# A minibinder for translation initiation factor IF-3

The target was translation initiation factor IF-3 from Bdellovibrionales.

Target sequence: MNERIKAPEIRVIGSDGKMLGILSPREALAIAENEGLDLVEVAPEAKPPTCKILDYGKYLYEQKKKAQESKKKQVQVQIKEIQVRPRTDQHDIDTKLRKSRKFLLDGDKVRLNMRFRGREMAHKEVGRKLLMGMVKDLEDIAVVEIEPKMEGQHLFLIMVGDKKKIDYYKKAQAENQSSDTSADASTGASAE

Starting binder: PDPYYYALLNEFLDVVDRYGEVNKETYDRYYDEAIDRFYDKYGDIDVDPYFERFKELKFILLQ

Predicted starting complex, target first:
């Protein structure tokens, strides 16, 4: 932030969202100070680091406000989005299913979202079948709340946990854990 | 982290450079274009792990 930015060159985005280009930190800080604003690293990992001119006090306020809204949503159901490609292989699908299952068991809704590129639009049915296969895998704990529909280049659906199915699933997991001396982190009892 | 996150980040920043600005009305379109450019260069790399980091970037960039 401001004088603490040490990179010899930075990419700077102005307060209005315009790209100001590659500047020294000194040049960028001078612009920020002239506007009564701050110079903040928004992508320090980029090469060169990317900075934005913004009101840091307002940013902290908006960040605090966003964090308070997220705390409220921890009491309320949230929608977690999972990105899926039309040609995702089975290993990646299994990883996404494990993530989706965790969200559903935690009481969140899951939006499965598939983006099609131009020529992939001709093969929408293949992508739809992939999504429905994922839905079928999750039906032991969840149901579809919003049926698959297209929005632009995106095919999405929303699943929600079913309390009755989740209770049954958790009972089945408890029985497996009690019969297995290598109990895993799923219940956390032997994670130490 | 991994080189693919940095590759996608660079594609996004290159798109912003090309258009000369980024704002609330353009961010999602520029991100979608960056994804297309990333797939053209790197192929079938799953970018889902980077989604949350880009949501955080969107938040601060649009301040």
């Amino acid at each position: 932030m401001n004088e603490r930015i040490k990179a010899p060159e930075i990419r700077v985005i102005g307060s209005d969202g315009k790209m100001l280009g590659i500047l020294s930190p000194r040049e960028a800080l001078a612009i920020a100070e002239n506007e009564g604003l701050d110079l903040v690293e928004v992508a320090p990992e980029a090469k060169p680091p990317t900075c934005k001119i913004l009101d840091y006090g307002k940013y902290l306020y908006e960040q605090k406000k966003k964090a308070q809204e997220s705390k409220k949503k921890q009491v309320q159901v949230q929608i977690k989005e999972i990105q899926v490609r039309p040609r995702t292989d089975q290993h990646d699908i299994d990883t996404k299913l494990r993530k989706s299952r965790k969200f559903l068991l935690d009481g969140d809704k899951v939006r499965l979202n598939m983006r099609f590129r131009g020529r992939e639009m001709a093969h929408k049915e293949v992508g739809r079948k992939l999504l429905m296969g994922m839905v079928k895998d999750l039906e032991d704990i969840a149901v579809v709340e919003i049926e698959p529909k297209m929005e632009g280049q995106h095919l999405f659906l929303i699943m929600v946990g079913d309390k009755k199915k989740i209770d049954y699933y958790k009972k089945a997991q408890a029985e497996n854990q009690s019969s297995d001396t290598s109990a895993d982190a799923s219940t956390g009892a032997s994670a130490e | 982290p991994d080189p693919y996150y940095y590759a996608l980040l660079n594609e996004f920043l290159d798109v912003v450079d090309r258009y000369g600005e980024v704002n609330k009305e353009t961010y999602d379109r520029y991100y979608d274009e960056a994804i297309d450019r990333f797939y053209d260069k790197y192929g079938d790399i799953d970018v889902d792990p980077y989604f949350e980091r880009f949501k955080e970037l969107k938040f601060i960039l649009l301040q």

All structures and binding outcomes described here were computed, and none was measured.

## Helix 1 and the target's strands

Round 1 combined L13->R in binder helix 1 with F59->E in helix 3. L13 had rested on target strand residues R11 and T50, and F59 on target helix residues Y59, E62, Q63 and K66. The variant was predicted to bind far less strongly than the start and could not be placed reliably. Either new charge may have spoiled nonpolar packing.

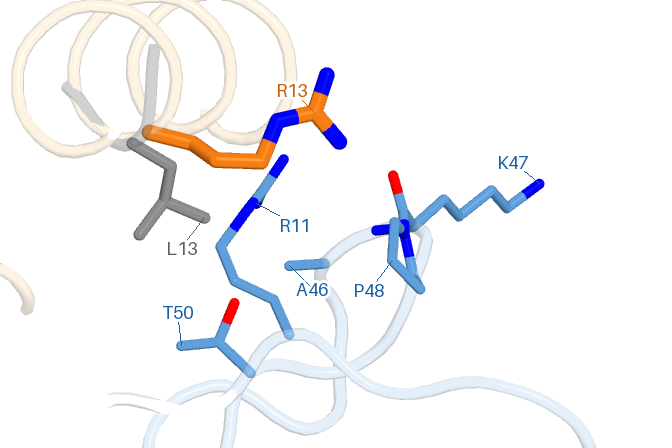
L13->R overlaid on the earlier pose near target R11 and T50, with the old side chain gray, the new one orange and target residues blue. Each close-up shows one of several predicted models, with close polar atoms joined by dashes; the description keeps to bonds found in a majority of the models.

Round 2 paired L13->F with D17->S, one helical turn away. Both old residues had touched target R11, D17 through a salt bridge. After these swaps, modelled binding was tighter, and the variant became the working design. F13 kept target R11 and T50 and also reached I13 and A43, while S17 only grazed R11 and M19. Binder N10 gained a hydrogen bond to the target's K47 backbone. The ring plausibly covered the strands more fully, although neither swap was tested alone.

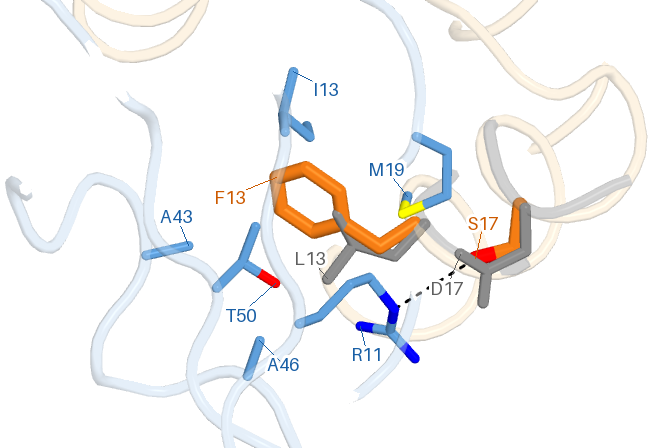
L13->F and D17->S beside target R11, I13, M19, A43 and T50.

## Helices 2 and 3

Round 3 made Y39->R in helix 2 and F51->K in helix 3. Y39 had lain against target R85 and R117, and F51 against target E81 and Q83. The variant was predicted to gain affinity, and both swaps were carried forward. Neither new residue held a lasting contact, and binder D36, D40 and D46 lost salt bridges to target R115, R117 and K96, respectively. That patch was apparently dispensable, though its loss did not explain the gain.

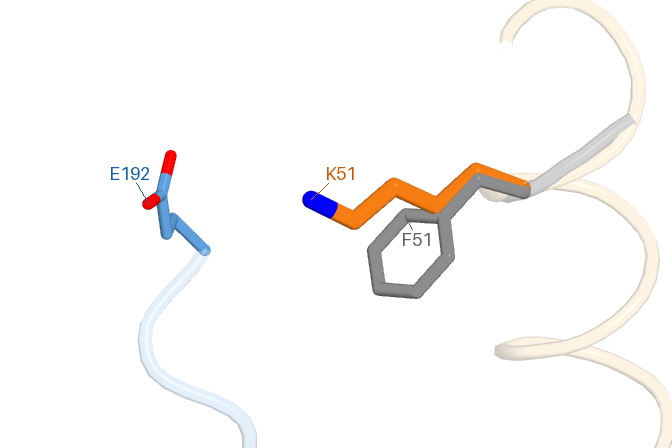
F51->K, with the old binder overlaid on the new pose and target E192 drawn.

## The loop after helix 1

Round 4 tested K24->I at a loop position with no persistent target contact. According to the prediction, the variant bound about as well as the working design, which kept K24. Isoleucine found no steady partner either, suggesting that the position contributed little.

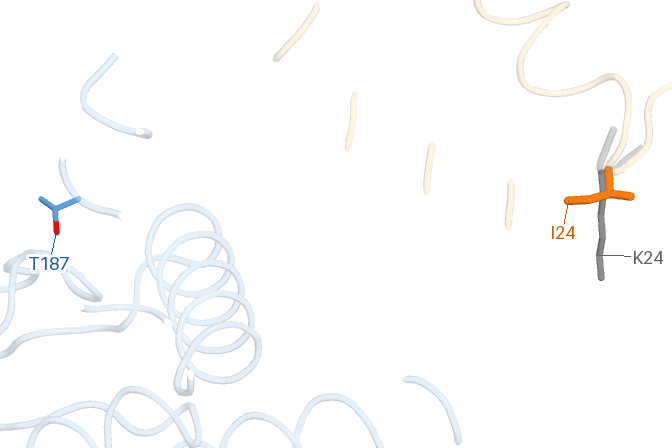
K24->I, with target T187 drawn.

Round 5 joined V22->E with K24->R. V22 had touched target I13 and shared a backbone hydrogen bond with target G17, while K24 had no regular partner. Against the working design, predicted binding was far weaker. No trustworthy pose emerged. Since position 24 had tolerated a swap, the likelier cause was a carboxylate beside the target's nonpolar I13.

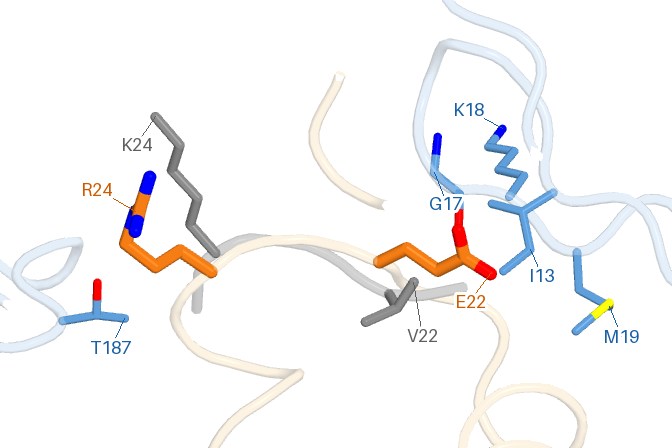
V22->E and K24->R overlaid on the earlier pose, with target I13, G17, K18 and M19.

Round 6 combined E25->V in the loop with N10->W in helix 1. E25 had made no steady contact, whereas N10 had hydrogen-bonded to the target's K47 backbone. The pair was computed to disfavor complex formation strongly, leaving the binder's placement uncertain. Tryptophan may have been too bulky to replace the small amide, though the valine's share was unknown.

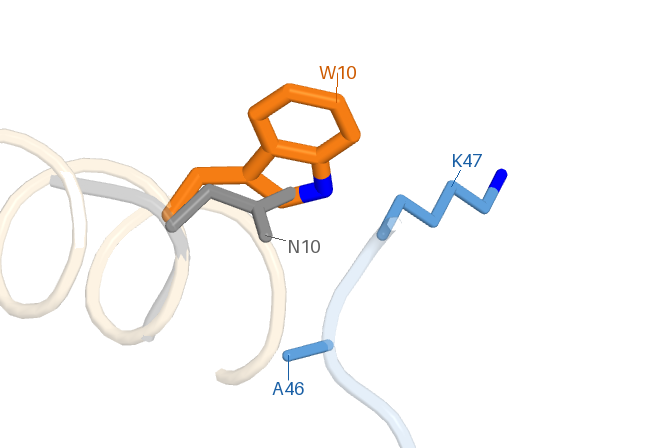
N10->W overlaid on the earlier pose beside target A46 and K47.

## Helix 1 and the C-terminal end

Round 7 made the single swap F13->I, where the ring had spanned target R11, I13, A43 and T50. The variant was predicted to bind far less strongly, and no dependable pose was found. A shorter, beta-branched side chain probably could not cover the same surface and may have suited the helix less well.

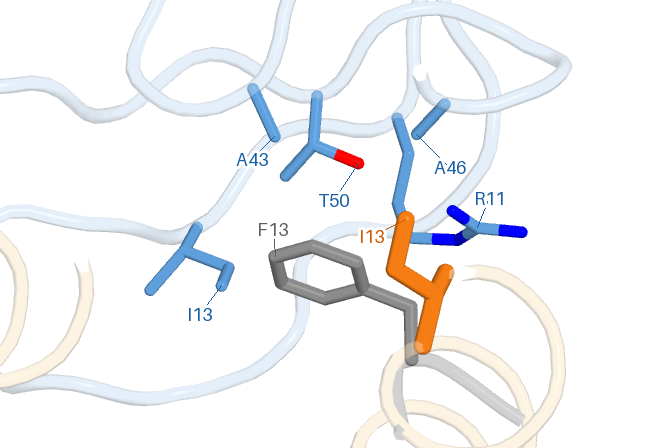
F13->I overlaid on the earlier pose near target R11, I13, A43 and T50.

Round 8 paired S17->V with Q63->R at the binder's C terminus. S17 had brushed target R11 and M19, and binder Q63 had leaned on target Y59. After the swaps, modelled binding was much looser. The pose shifted, with V17 against target M19 and R63 keeping Y59 while forming a salt bridge to target E62. These reasonable-looking contacts did not explain the loss, a reminder that an added salt bridge need not improve a design.

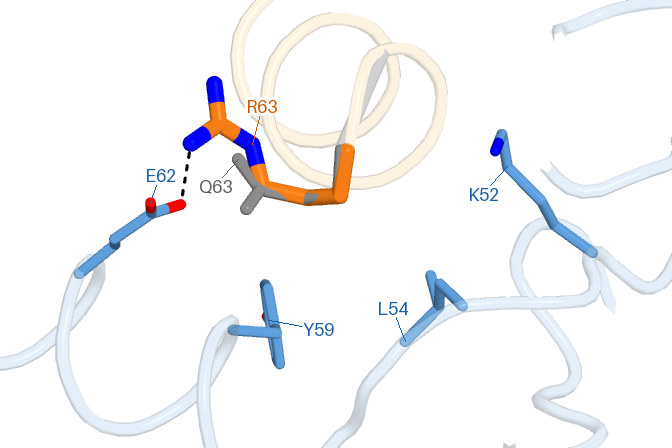
Q63->R with target K52, L54, Y59 and E62.

Round 9 made F59->Q and L61->D in helix 3. F59 had lain along target Y59, E62, Q63 and K66, and L61 against target I13. The variant was expected to lose much of its affinity, and its position on the target was unresolved. Polar replacements probably removed useful hydrophobic packing at one or both sites.

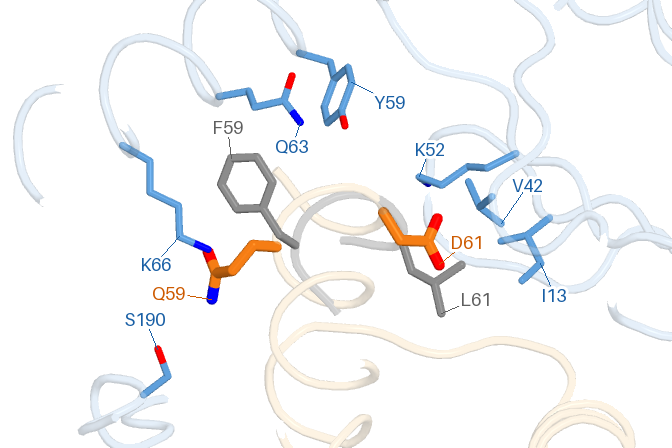
F59->Q and L61->D overlaid on the earlier pose, with target I13, V42, K52, Y59, Q63 and K66.

## Around the target's E45 loop

Round 10 tested Y6->Q early in helix 1, where tyrosine had rested on target E45. According to the prediction, the variant bound better than the working design, and it took over that role. Q6 hydrogen-bonded to the E45 backbone. Binder Y5, N10 and S17 gained packing against target E45, K47 and M19, respectively, while V22 lost touch with target I13. A flexible amide seemed to suit the loop's exposed backbone better than a ring.

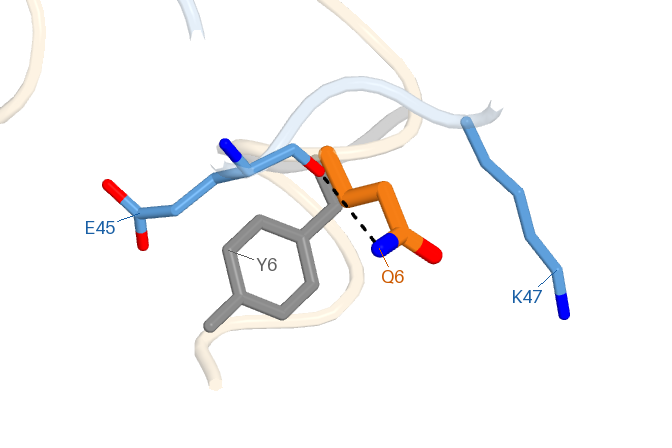
Y6->Q beside target E45 and K47.

Round 11 made L9->Y, one turn further along, where leucine had sat against target A43, E45 and A46. The variant was predicted to bind less strongly. Tyrosine touched the same residues, and binder Q6 added contact with target K47, so the contacts offered no clear explanation. Leucine may simply have fitted the surface around the alanines better.

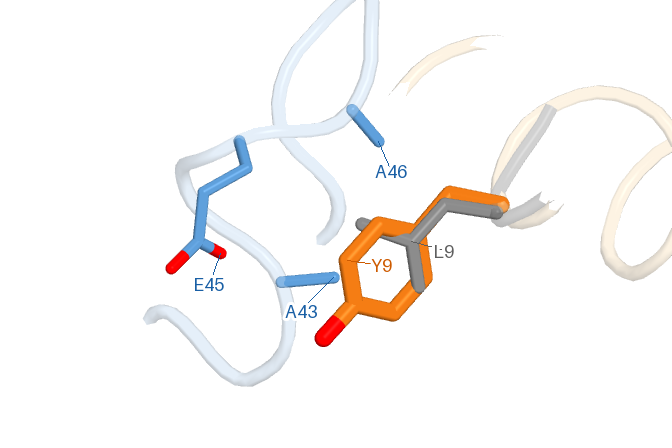
L9->Y against target A43, E45 and A46.

Round 12 combined D14->S in helix 1 with L57->K in helix 3. D14 had only skimmed target R11, and L57 had met target V42. After the swaps, computed binding was looser. S14 held no steady contact, while K57 touched target V42 and A43, hydrogen-bonded to the V42 backbone and formed a salt bridge with E45. Binder L61 moved from target I13 to V42. The new polar bonds may not have repaid the cost of drawing lysine out of water, although D14->S could also have mattered.

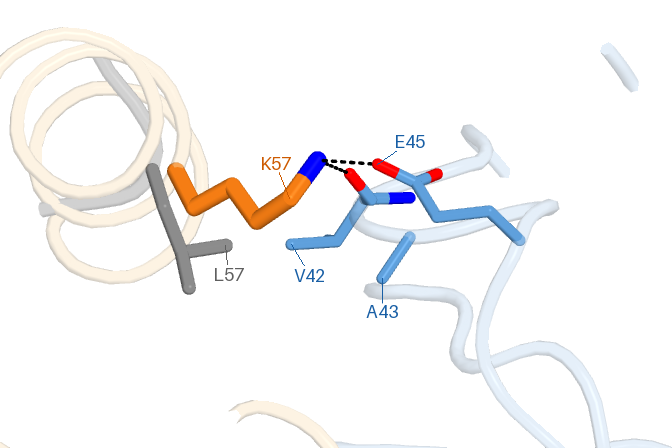
L57->K beside target V42, A43 and E45.

Round 13 paired N10->D with V22->L. N10 had touched target K47 and bonded to its backbone, while the V22 backbone had bonded to target G17. The variant was predicted to lose affinity. Both hydrogen bonds survived, but position 10 no longer packed against K47, binder Q6 lost its bond to target E45, and L61 left target I13. Either swap may have subtly changed how the binder sat.

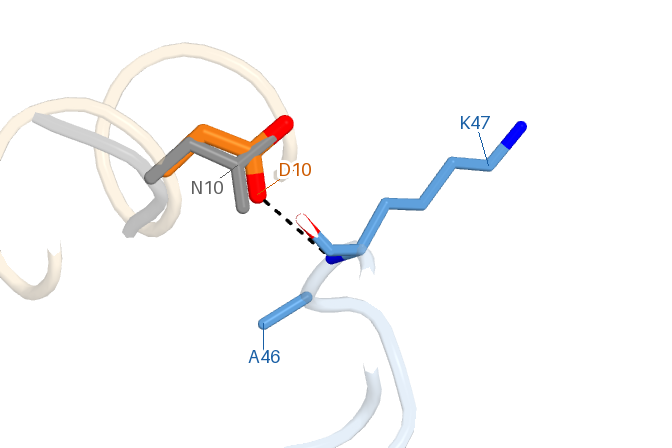
N10->D beside target A46 and K47.

Round 14 made Q6->Y and V16->I in helix 1. Q6 had bonded to the target's E45 backbone, and V16 had touched target M19. According to the prediction, the variant bound worse than the working design. I16 kept M19, and Y6 lay against target E45, A46 and K47, hydrogen-bonding to K47. However, the E45 backbone bond was gone, as was a salt bridge from binder R53 to E45. This fitted the preference for glutamine in round 10, without excluding an effect of I16.

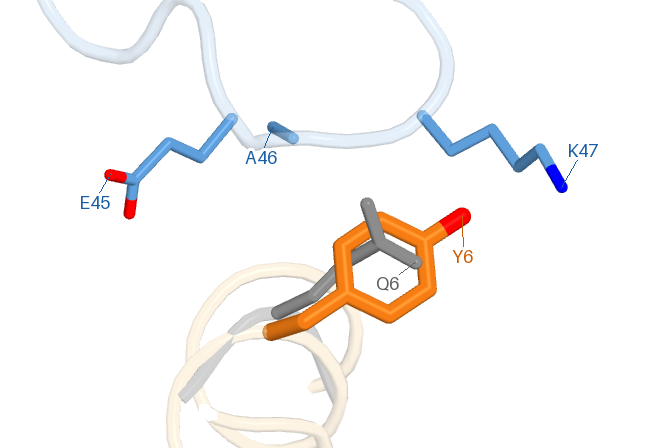
Q6->Y beside target E45, A46 and K47.

## The target's V42 and Y59 surface

Round 15 combined D2->V near the N terminus with I60->L in helix 3. D2 had no lasting partner, while I60 had bridged target V42 and Y59. The pair was predicted to disfavor complex formation. V2 remained unengaged and L60 kept both partners, while binder Q6 and Q63 gained contact with target K47 and L54, respectively. The contacts left the loss unexplained, though side-chain shape at 60 or the missing charge at 2 could have contributed.

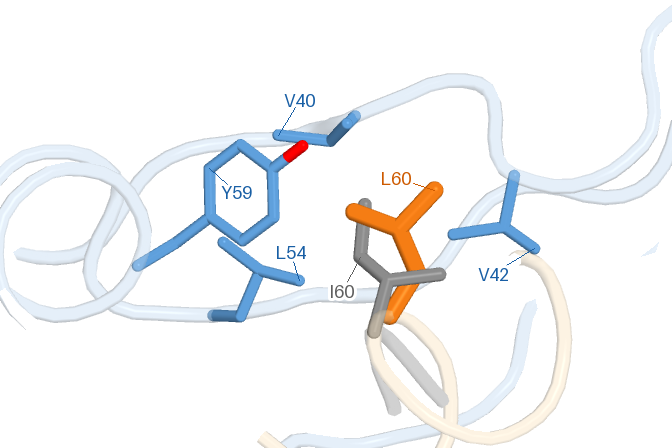
I60->L among target V40, V42, L54 and Y59.

## The whole interface

The best design was the working design from round 10, carrying Y6->Q, L13->F, D17->S, Y39->R and F51->K. It was predicted to bind far better than the start, with a confidently modelled interface.

Final binder: PDPYYQALLNEFFDVVSRYGEVNKETYDRYYDEAIDRFRDKYGDIDVDPYKERFKELKFILLQ

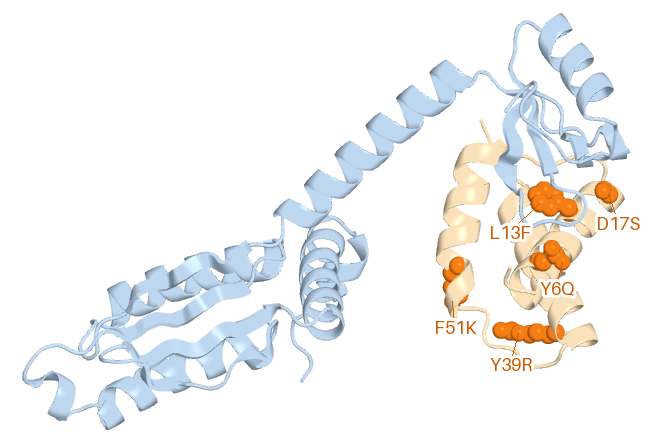
The final complex, with the target pale blue, the binder pale orange and side chains that differ from the start as orange spheres.

The predictions favored an aromatic ring at binder position 13 across the target's strands, flanked by aliphatic L9 and V16. Neutral amides at 6 and 10 suited the backbone of target E45 and K47, while binder G20 and V22 paired backbone to backbone with target M19 and G17. In helix 3, the favored designs kept hydrophobic L57, F59, I60 and L61 against target V42, I13 and the helix bearing Y59. Aromatics at binder 39 and 51 were unnecessary.

Single swaps argued against isoleucine at 13 and tyrosine at 6 or 9. Paired swaps, less conclusively, argued against charges at 13, 22, 57, 59 or 61, and against a bulky or acidic residue at 10. Overall, the predictions favored well-fitted nonpolar packing and hydrogen bonds to the target's backbone over additional salt bridges.